A minibinder and its variants against an archaeal PIN domain protein

The starting design was a 63-residue minibinder that lay with its third strand along a PIN domain-containing protein from Archaea.

Target sequence: MTILVDTGVLYADHDFDASRHDAASTVLNVIYDGEFGQPYVSDYIYDEAVTLTLRRSGSFEPAKQLGEKLRGAGSYPKAYEMLRVSAAVFADTVDIFERYDDQALSFTDAASVALCQRHDIDSIVSFDDDFDGIVNRVDPATV

Starting binder sequence: RREPPAEIIAKREVLEVSMIPLSGGGWVVIVIVRDGDKRWIYTWPMASKEEAERAVRELRERQ

The two are predicted to dock like this:
Amino acid sequence: MTILVDTGVLYADHDFDASRHDAASTVLNVIYDGEFGQPYVSDYIYDEAVTLTLRRSGSFEPAKQLGEKLRGAGSYPKAYEMLRVSAAVFADTVDIFERYDDQALSFTDAASVALCQRHDIDSIVSFDDDFDGIVNRVDPATV
Amino acid sequence: RREPPAEIIAKREVLEVSMIPLSGGGWVVIVIVRDGDKRWIYTWPMASKEEAERAVRELRERQ
């Protein structure tokens, strides 16, 4: 069993004051325990999470630290495997984004779906119910 | 490399350093820091209690 970790979960875990912090932290502890097997992030999710942190904090250092955590850089252990949106994944992402034109998927969300398909990833952990019916979703609130 | 996040601690006001067990036998080290108007939390999974205890001790000693 494997799981892809979405931006909102990574951010809410990182921001102690976030309203969804407790739910995000709890599900990530379960993931660290190995309940869902290998956790993945993508380079697009990395971009989104670090950029959101920079915008919400107004400070470079929390954004830098989240990036180091996701890459396993500096003092951080390698907790995540980072998947790349290659040319092939990008083509799949365009197809998915255009196929689900009646959903509220972002392009990053479409890339996450493409990566789950290509790498046989079982679920995505996300607060965003727009994934429902497209890929199995672990809702942090139900863990 | 599983070293304590001492560089992060040295640059910020640390509010909490703690550890909690995972059901599968691992541990998570928790560091809460203040940066500006917000509080940020860093979690650092460890394979053993001994590693987590060492990390917590080292982080607290750098306070």
């Amino acid at each position: 069993m494997t799981i892809l970790v979405d931006t909102g979960v990574l951010y809410a875990d990182h921001d102690f004051d976030a309203s969804r912090h407790d739910a995000a932290s709890t599900v990530l502890n379960v993931i660290y325990d190995g309940e869902f097997g290998q956790p993945y992030v993508s380079d697009y999710i990395y971009d989104e999470a670090v950029t959101l942190t920079l915008r919400r904090s107004g400070s470079f250092e929390p954004a830098k630290q989240l990036g180091e955590k996701l890459r396993g850089a500096g003092s951080y252990p390698k907790a995540y495997e980072m998947l790349r949106v290659s040319a092939a994944v990008f083509a799949d992402t365009v197809d998915i984004f255009e196929r689900y034109d009646d959903q509220a998927l972002s392009f990053t969300d479409a890339a996450s779906v493409a990566l789950c398909q290509r790498h046989d990833i079982d679920s995505i952990v996300s607060f965003d119910d727009d994934f429902d019916g497209i890929v199995n979703r672990v809702d942090p609130a139900t863990v | 490399r599983r070293e304590p996040p001492a560089e992060i601690i040295a640059k910020r006001e640390v509010l909490e350093v703690s550890m909690i067990p995972l059901s599968g036998g691992g541990w998570v080290v928790i560091v809460i820091v203040r940066d500006g108007d917000k509080r940020w939390i860093y979690t650092w999974p460890m394979a053993s209690k001994e590693e987590a205890e060492r990390a917590v001790r080292e982080l607290r000693e750098r306070q």

On that strand, binder R39 and I41 paired backbone to backbone with target F16 and H14, while W44 and P45 reached the target loop from S75 to P77. Binder L22 and the loop after it met the target helix bearing Y32 and D33. All structures and outcomes here were computed, not measured, with each effect judged by comparing predicted interfaces.

The first step, G26->R, changed a second-strand glycine that had no steady target contact. Predicted affinity after this mutation was greatly reduced. The binder could not be placed with confidence, so no contacts explain the loss, though arginine may have been too bulky here.

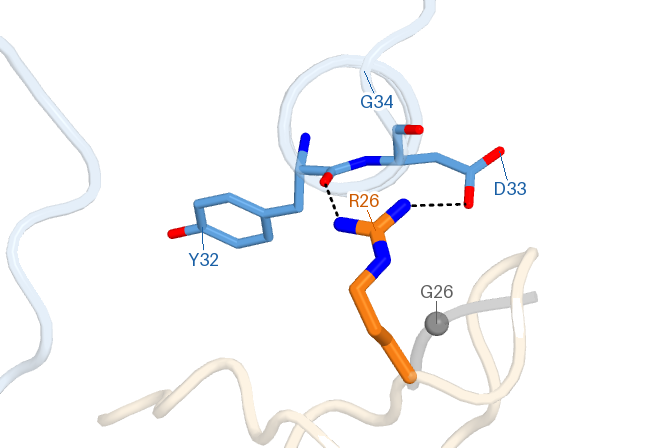
G26->R near target Y32, D33 and G34, with the old residue in gray, the new one in orange and target residues in blue. Only one of the repeated predictions is pictured each time, with dashes for its possible hydrogen bonds; the description keeps to bonds found in a majority of the models.

K11->L/Y42->F replaced a first-strand lysine with no regular partner and a third-strand tyrosine resting against target H14 and Q65. Due to this pair, the modelled interaction was severely undermined. No reliable arrangement emerged, and the loss cannot be assigned to either mutation alone.

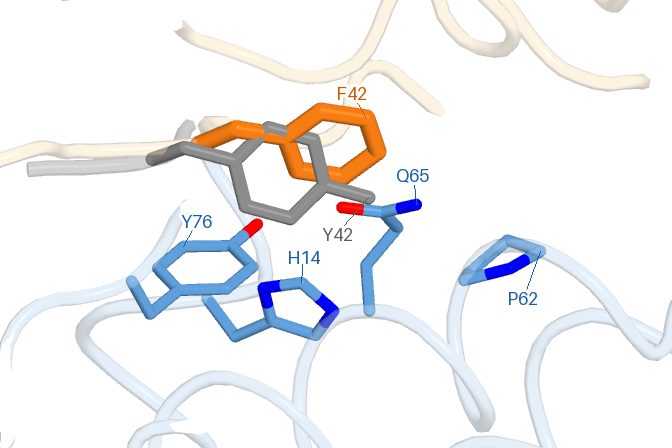
Y42->F with target H14, P62, Q65 and Y76.

Y42->L changed only that tyrosine, removing the ring beside target H14 and Q65. Carrying it, the binder formed a predicted interaction far weaker than that of the running best. Its placement was again uncertain, suggesting that the starting design relied on the tyrosine.

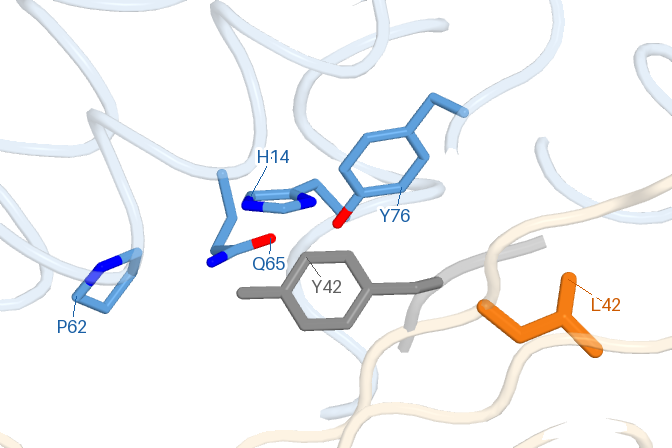
Y42->L with target H14, P62, Q65 and Y76.

L22->Q altered a first-strand leucine lying against target N29, Y32 and D33. Computed against the running best, the outcome was strongly negative for binding. There was no dependable complex to inspect, but a polar amide probably covers the ring of target Y32 less well than leucine.

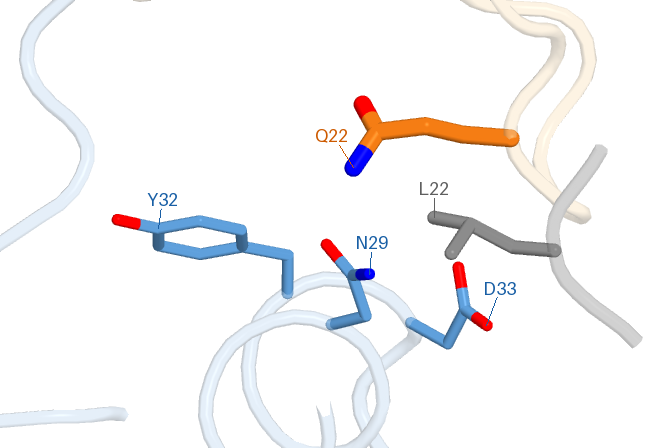
L22->Q beside target N29, Y32 and D33.

W44->F shrank a third-strand tryptophan that hydrogen-bonded to the backbone of target S75 and leaned on target Y76. With it introduced, the predicted verdict for binding was impairment. Phenylalanine touched both residues but made no hydrogen bond, and binder I8 left target Q65. The missing indole NH or the smaller ring may have been responsible. The starting design remained the running best.

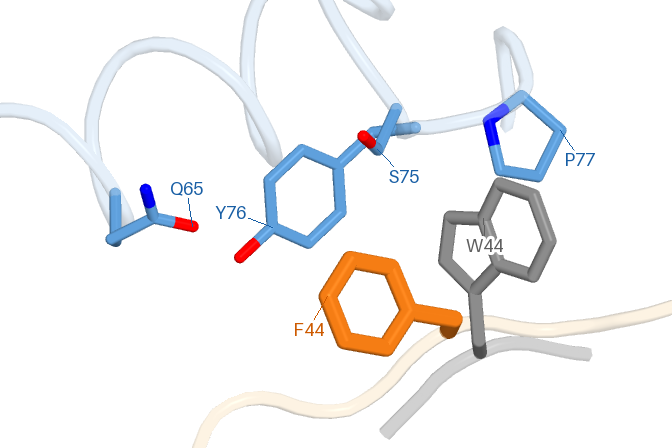
W44->F with target Q65, S75, Y76 and P77.

I41->Q changed the middle of the third strand, where isoleucine sat against target F16 and H21 while its backbone bonded to target H14. This binder was predicted to outperform the running best by a wide margin. Glutamine kept the backbone bonds and added hydrogen bonds to target D13, H21 and S25. Its amide can both donate and accept, so it likely satisfied polar groups that isoleucine could not. Binder T43 lost a hydrogen bond to target K69, apparently an affordable cost. Q41 was carried forward.

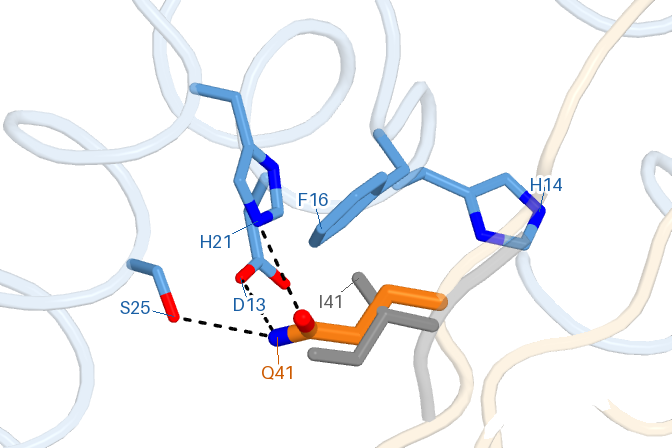
I41->Q among target D13, H14, F16, H21 and S25.

R12->Q removed the charge from a first-strand residue touching target E61, its salt-bridge partner in the starting design. Predicted affinity after the mutation was improved. Glutamine still touched target E61, and binder E3 gained a backbone pairing with target G74. Binder E7 lost both an unfavorable approach to target E61 and a salt bridge with target K64. The benefit may have come from this wider resettling, since the local contact does not explain it. Q12 joined Q41 in the running best.

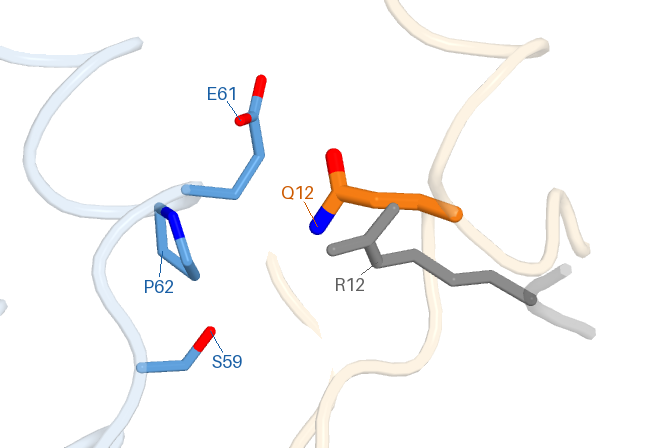
R12->Q near target S59, E61 and P62.

Y42->L was then tried on this background, where the tyrosine contacted target H14, P62 and Q65. The modelled interaction was essentially undisturbed. Leucine retained only target Q65, while binder E3 and I8 gained contacts with the target loop around S75. Support from the retained mutations may have made the tyrosine dispensable, a reminder that a substitution's effect depends on the rest of the design. The leucine was not kept.

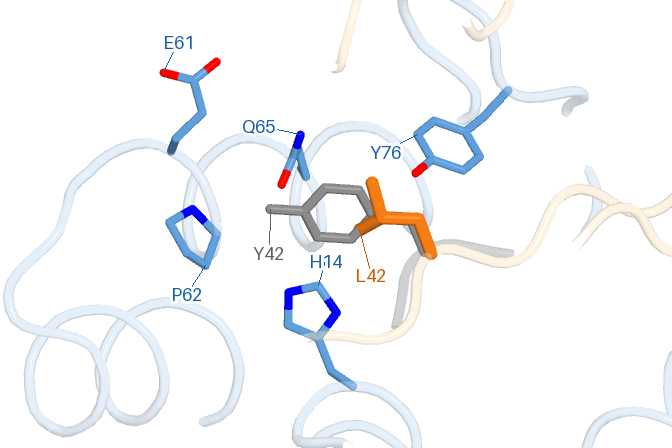
Y42->L with target H14, E61, P62, Q65 and Y76.

G36->K added a long, charged side chain at a loop position with no lasting target contact. Carrying it, the binder formed a predicted interaction that roughly matched that of the running best. Lysine hydrogen-bonded to the backbone of target G58, but such a bond may earn little when it competes with water and restrains a flexible side chain. Glycine stayed.

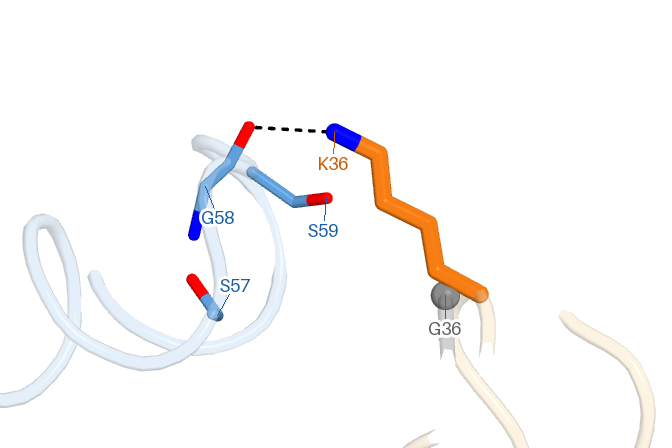
G36->K beside target S57, G58 and S59.

Y42->P put proline in place of the tyrosine touching target H14, P62 and Q65. Computed against the running best, the outcome was negative for binding. Proline only grazed the target, and neighboring binder Q41 lost a backbone hydrogen bond to target H14 and its bond to target S25. Proline restricts the backbone and lacks an amide hydrogen, so it plausibly distorted the strand. It was set aside.

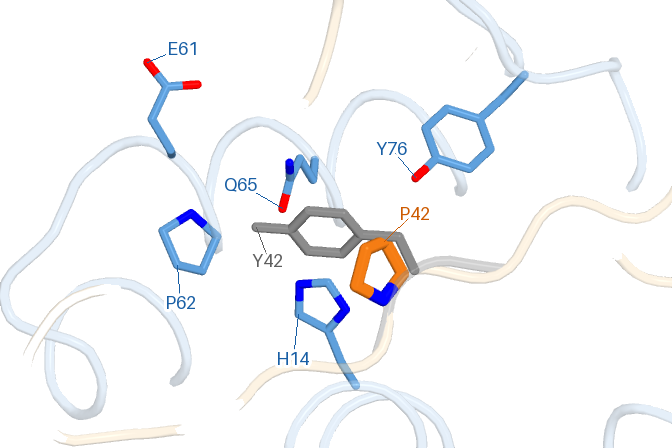
Y42->P with target H14, E61, P62, Q65 and Y76.

E3->G/W40->Q changed a loop residue paired with target G74 and a third-strand tryptophan nestled among target Y11, H14, D15, T53, R56, S57 and P62. With both introduced, the predicted verdict was severe impairment. The binder had no trustworthy position on the target, and the pair was dropped. Emptying the tryptophan's broad pocket is the likelier cause, although a loop loosened by glycine cannot be excluded.

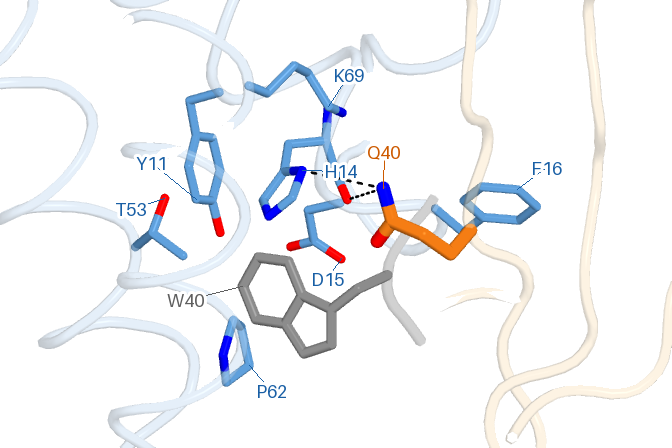
W40->Q among target Y11, H14, D15, F16, T53, P62 and K69.

I8->T/V28->L altered a loop isoleucine resting on target Q65 and a second-strand valine that only just reached target N29 and Y32. This binder was predicted to outperform the running best. T8 hydrogen-bonded to target Q65 through both backbone and side chain, and L28 settled against target N29 and Y32. Binder T43 also met target Y32, while binder L22 left target N29 and binder G24 lost its bond to target D33. A polar partner for the amide and a longer reach toward the helix could each have helped, but neither was tested alone. Both were carried forward.

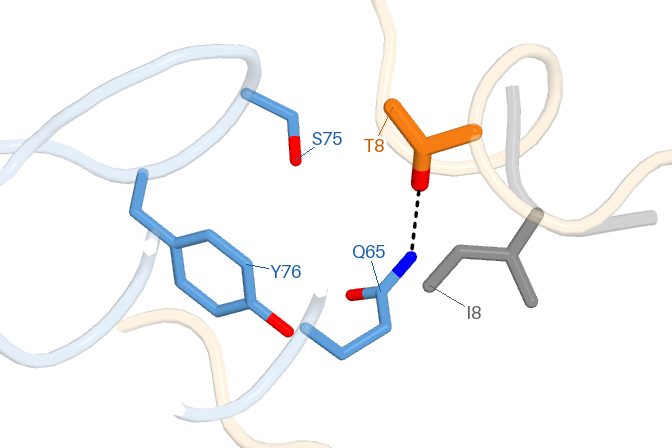
I8->T near target Q65, S75 and Y76.

W44->Q replaced the tryptophan that now hydrogen-bonded to target S75 and lay against target S75 and Y76. Predicted affinity afterward was reduced. Glutamine touched only target Y76, and binder R2 and T8 lost hydrogen bonds to target S75 and Q65, respectively. Taken with the phenylalanine result, this suggests that the site favors a broad ring and a hydrogen-bond donor together. Tryptophan was retained.

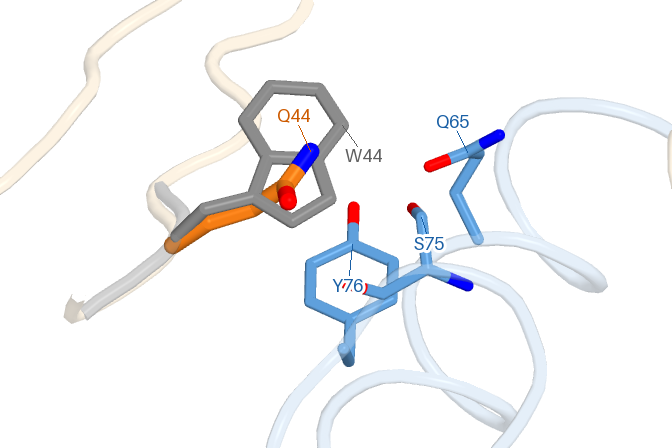
W44->Q with target Q65, S75 and Y76.

R2->P changed a loop arginine that bonded to the backbone of target S75 and stretched along target S75, Y76 and P77. The mutation left the computed interaction about as it was. Proline touched only target S75, so the arginine's other contacts probably contributed little. The running best was unchanged.

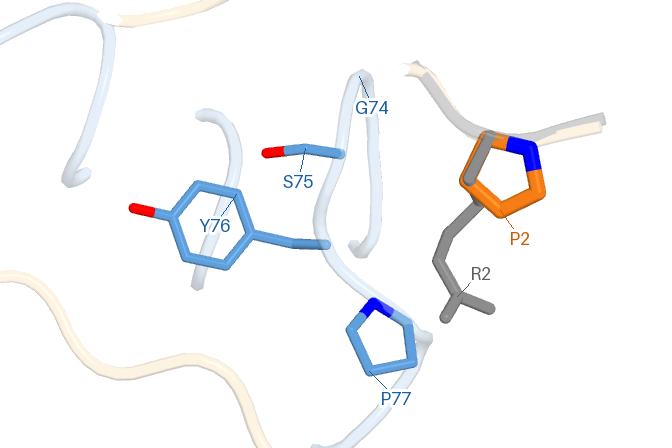
R2->P beside target G74, S75, Y76 and P77.

T43->Q lengthened a third-strand residue in contact with target Y32. Carrying it, the binder was expected to bind about as well as the running best. Glutamine kept that contact and hydrogen-bonded to target D13 and K69, but binder L28 left target N29 and binder Y42 left target P62. Gains and losses may have cancelled, and threonine stayed.

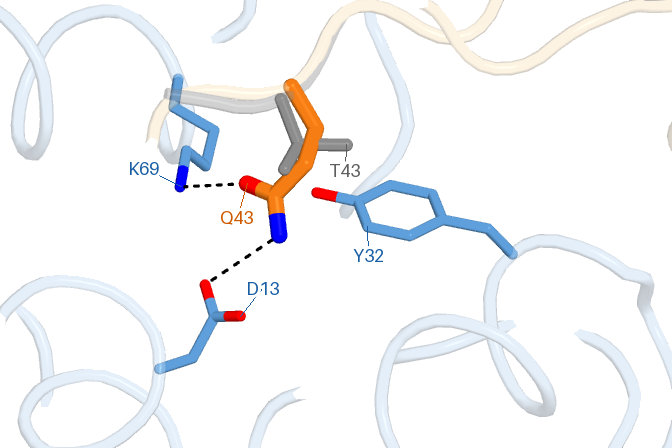
T43->Q with target D13, Y32 and K69.

E3->P/Y42->P replaced the glutamate that paired with target G74 and touched target S75, along with the tyrosine on target H14, P62 and Q65. Computed against the running best, the outcome was roughly flat for binding. P3 rested on target G74 without the backbone bond, P42 merely brushed target H14 and Y76, and binder Q41 lost its bond to target D13. Binder T8 traded a hydrogen bond to target Q65 for one to target S75. Either P3 or the newer background may have offset the earlier cost of P42, but the contacts do not settle this. Neither proline was kept.

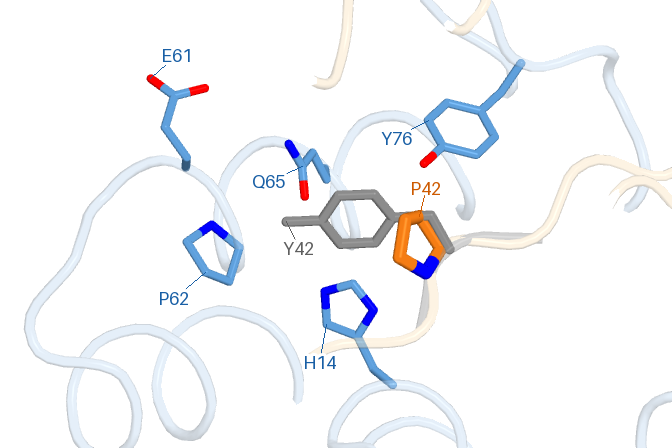
Y42->P near target H14, E61, P62, Q65 and Y76.

The highest-ranked variant overall carried I8->T/R12->Q/V28->L/I41->Q. Its interface was modelled with confidence, and it was predicted to bind far better than the start.

Its sequence: RREPPAETIAKQEVLEVSMIPLSGGGWLVIVIVRDGDKRWQYTWPMASKEEAERAVRELRERQ

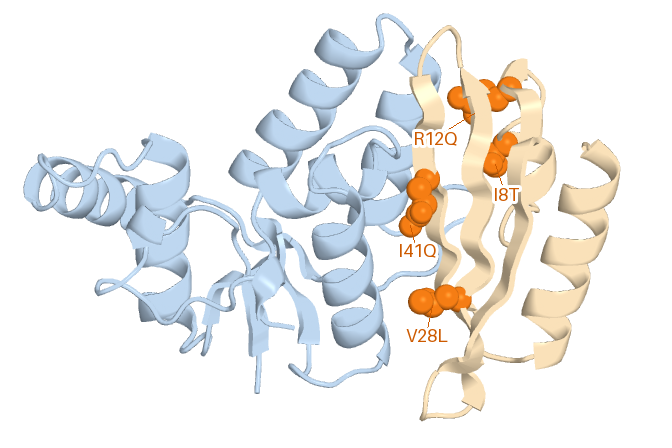
The whole final complex, with the target in pale blue, the binder in pale orange and side chains that differ from the start as orange spheres.

Against this target, the predictions favor a binder strand paired with the backbone of target H14 and F16. The clearest side-chain preference is glutamine at binder position 41, bonding to target D13, H21 and S25. Tryptophan is favored at position 44, against target S75 and Y76, and probably at position 40, though that was changed only in a pair. Facing target Y32, leucine is favored at position 22, and the combination of leucine at 28 with threonine at 8 adds support. At position 12, neutral glutamine is preferred to arginine despite the nearby target E61.

The predictions argue against arginine at binder position 26, glutamine at 22 and smaller replacements for the tryptophans. Tyrosine remains the safest choice at 42, where leucine and proline were tolerated only in some backgrounds. Extra hydrogen bonds from positions 36 and 43 brought no clear predicted gain, so a new contact is best judged together with what shifts around it.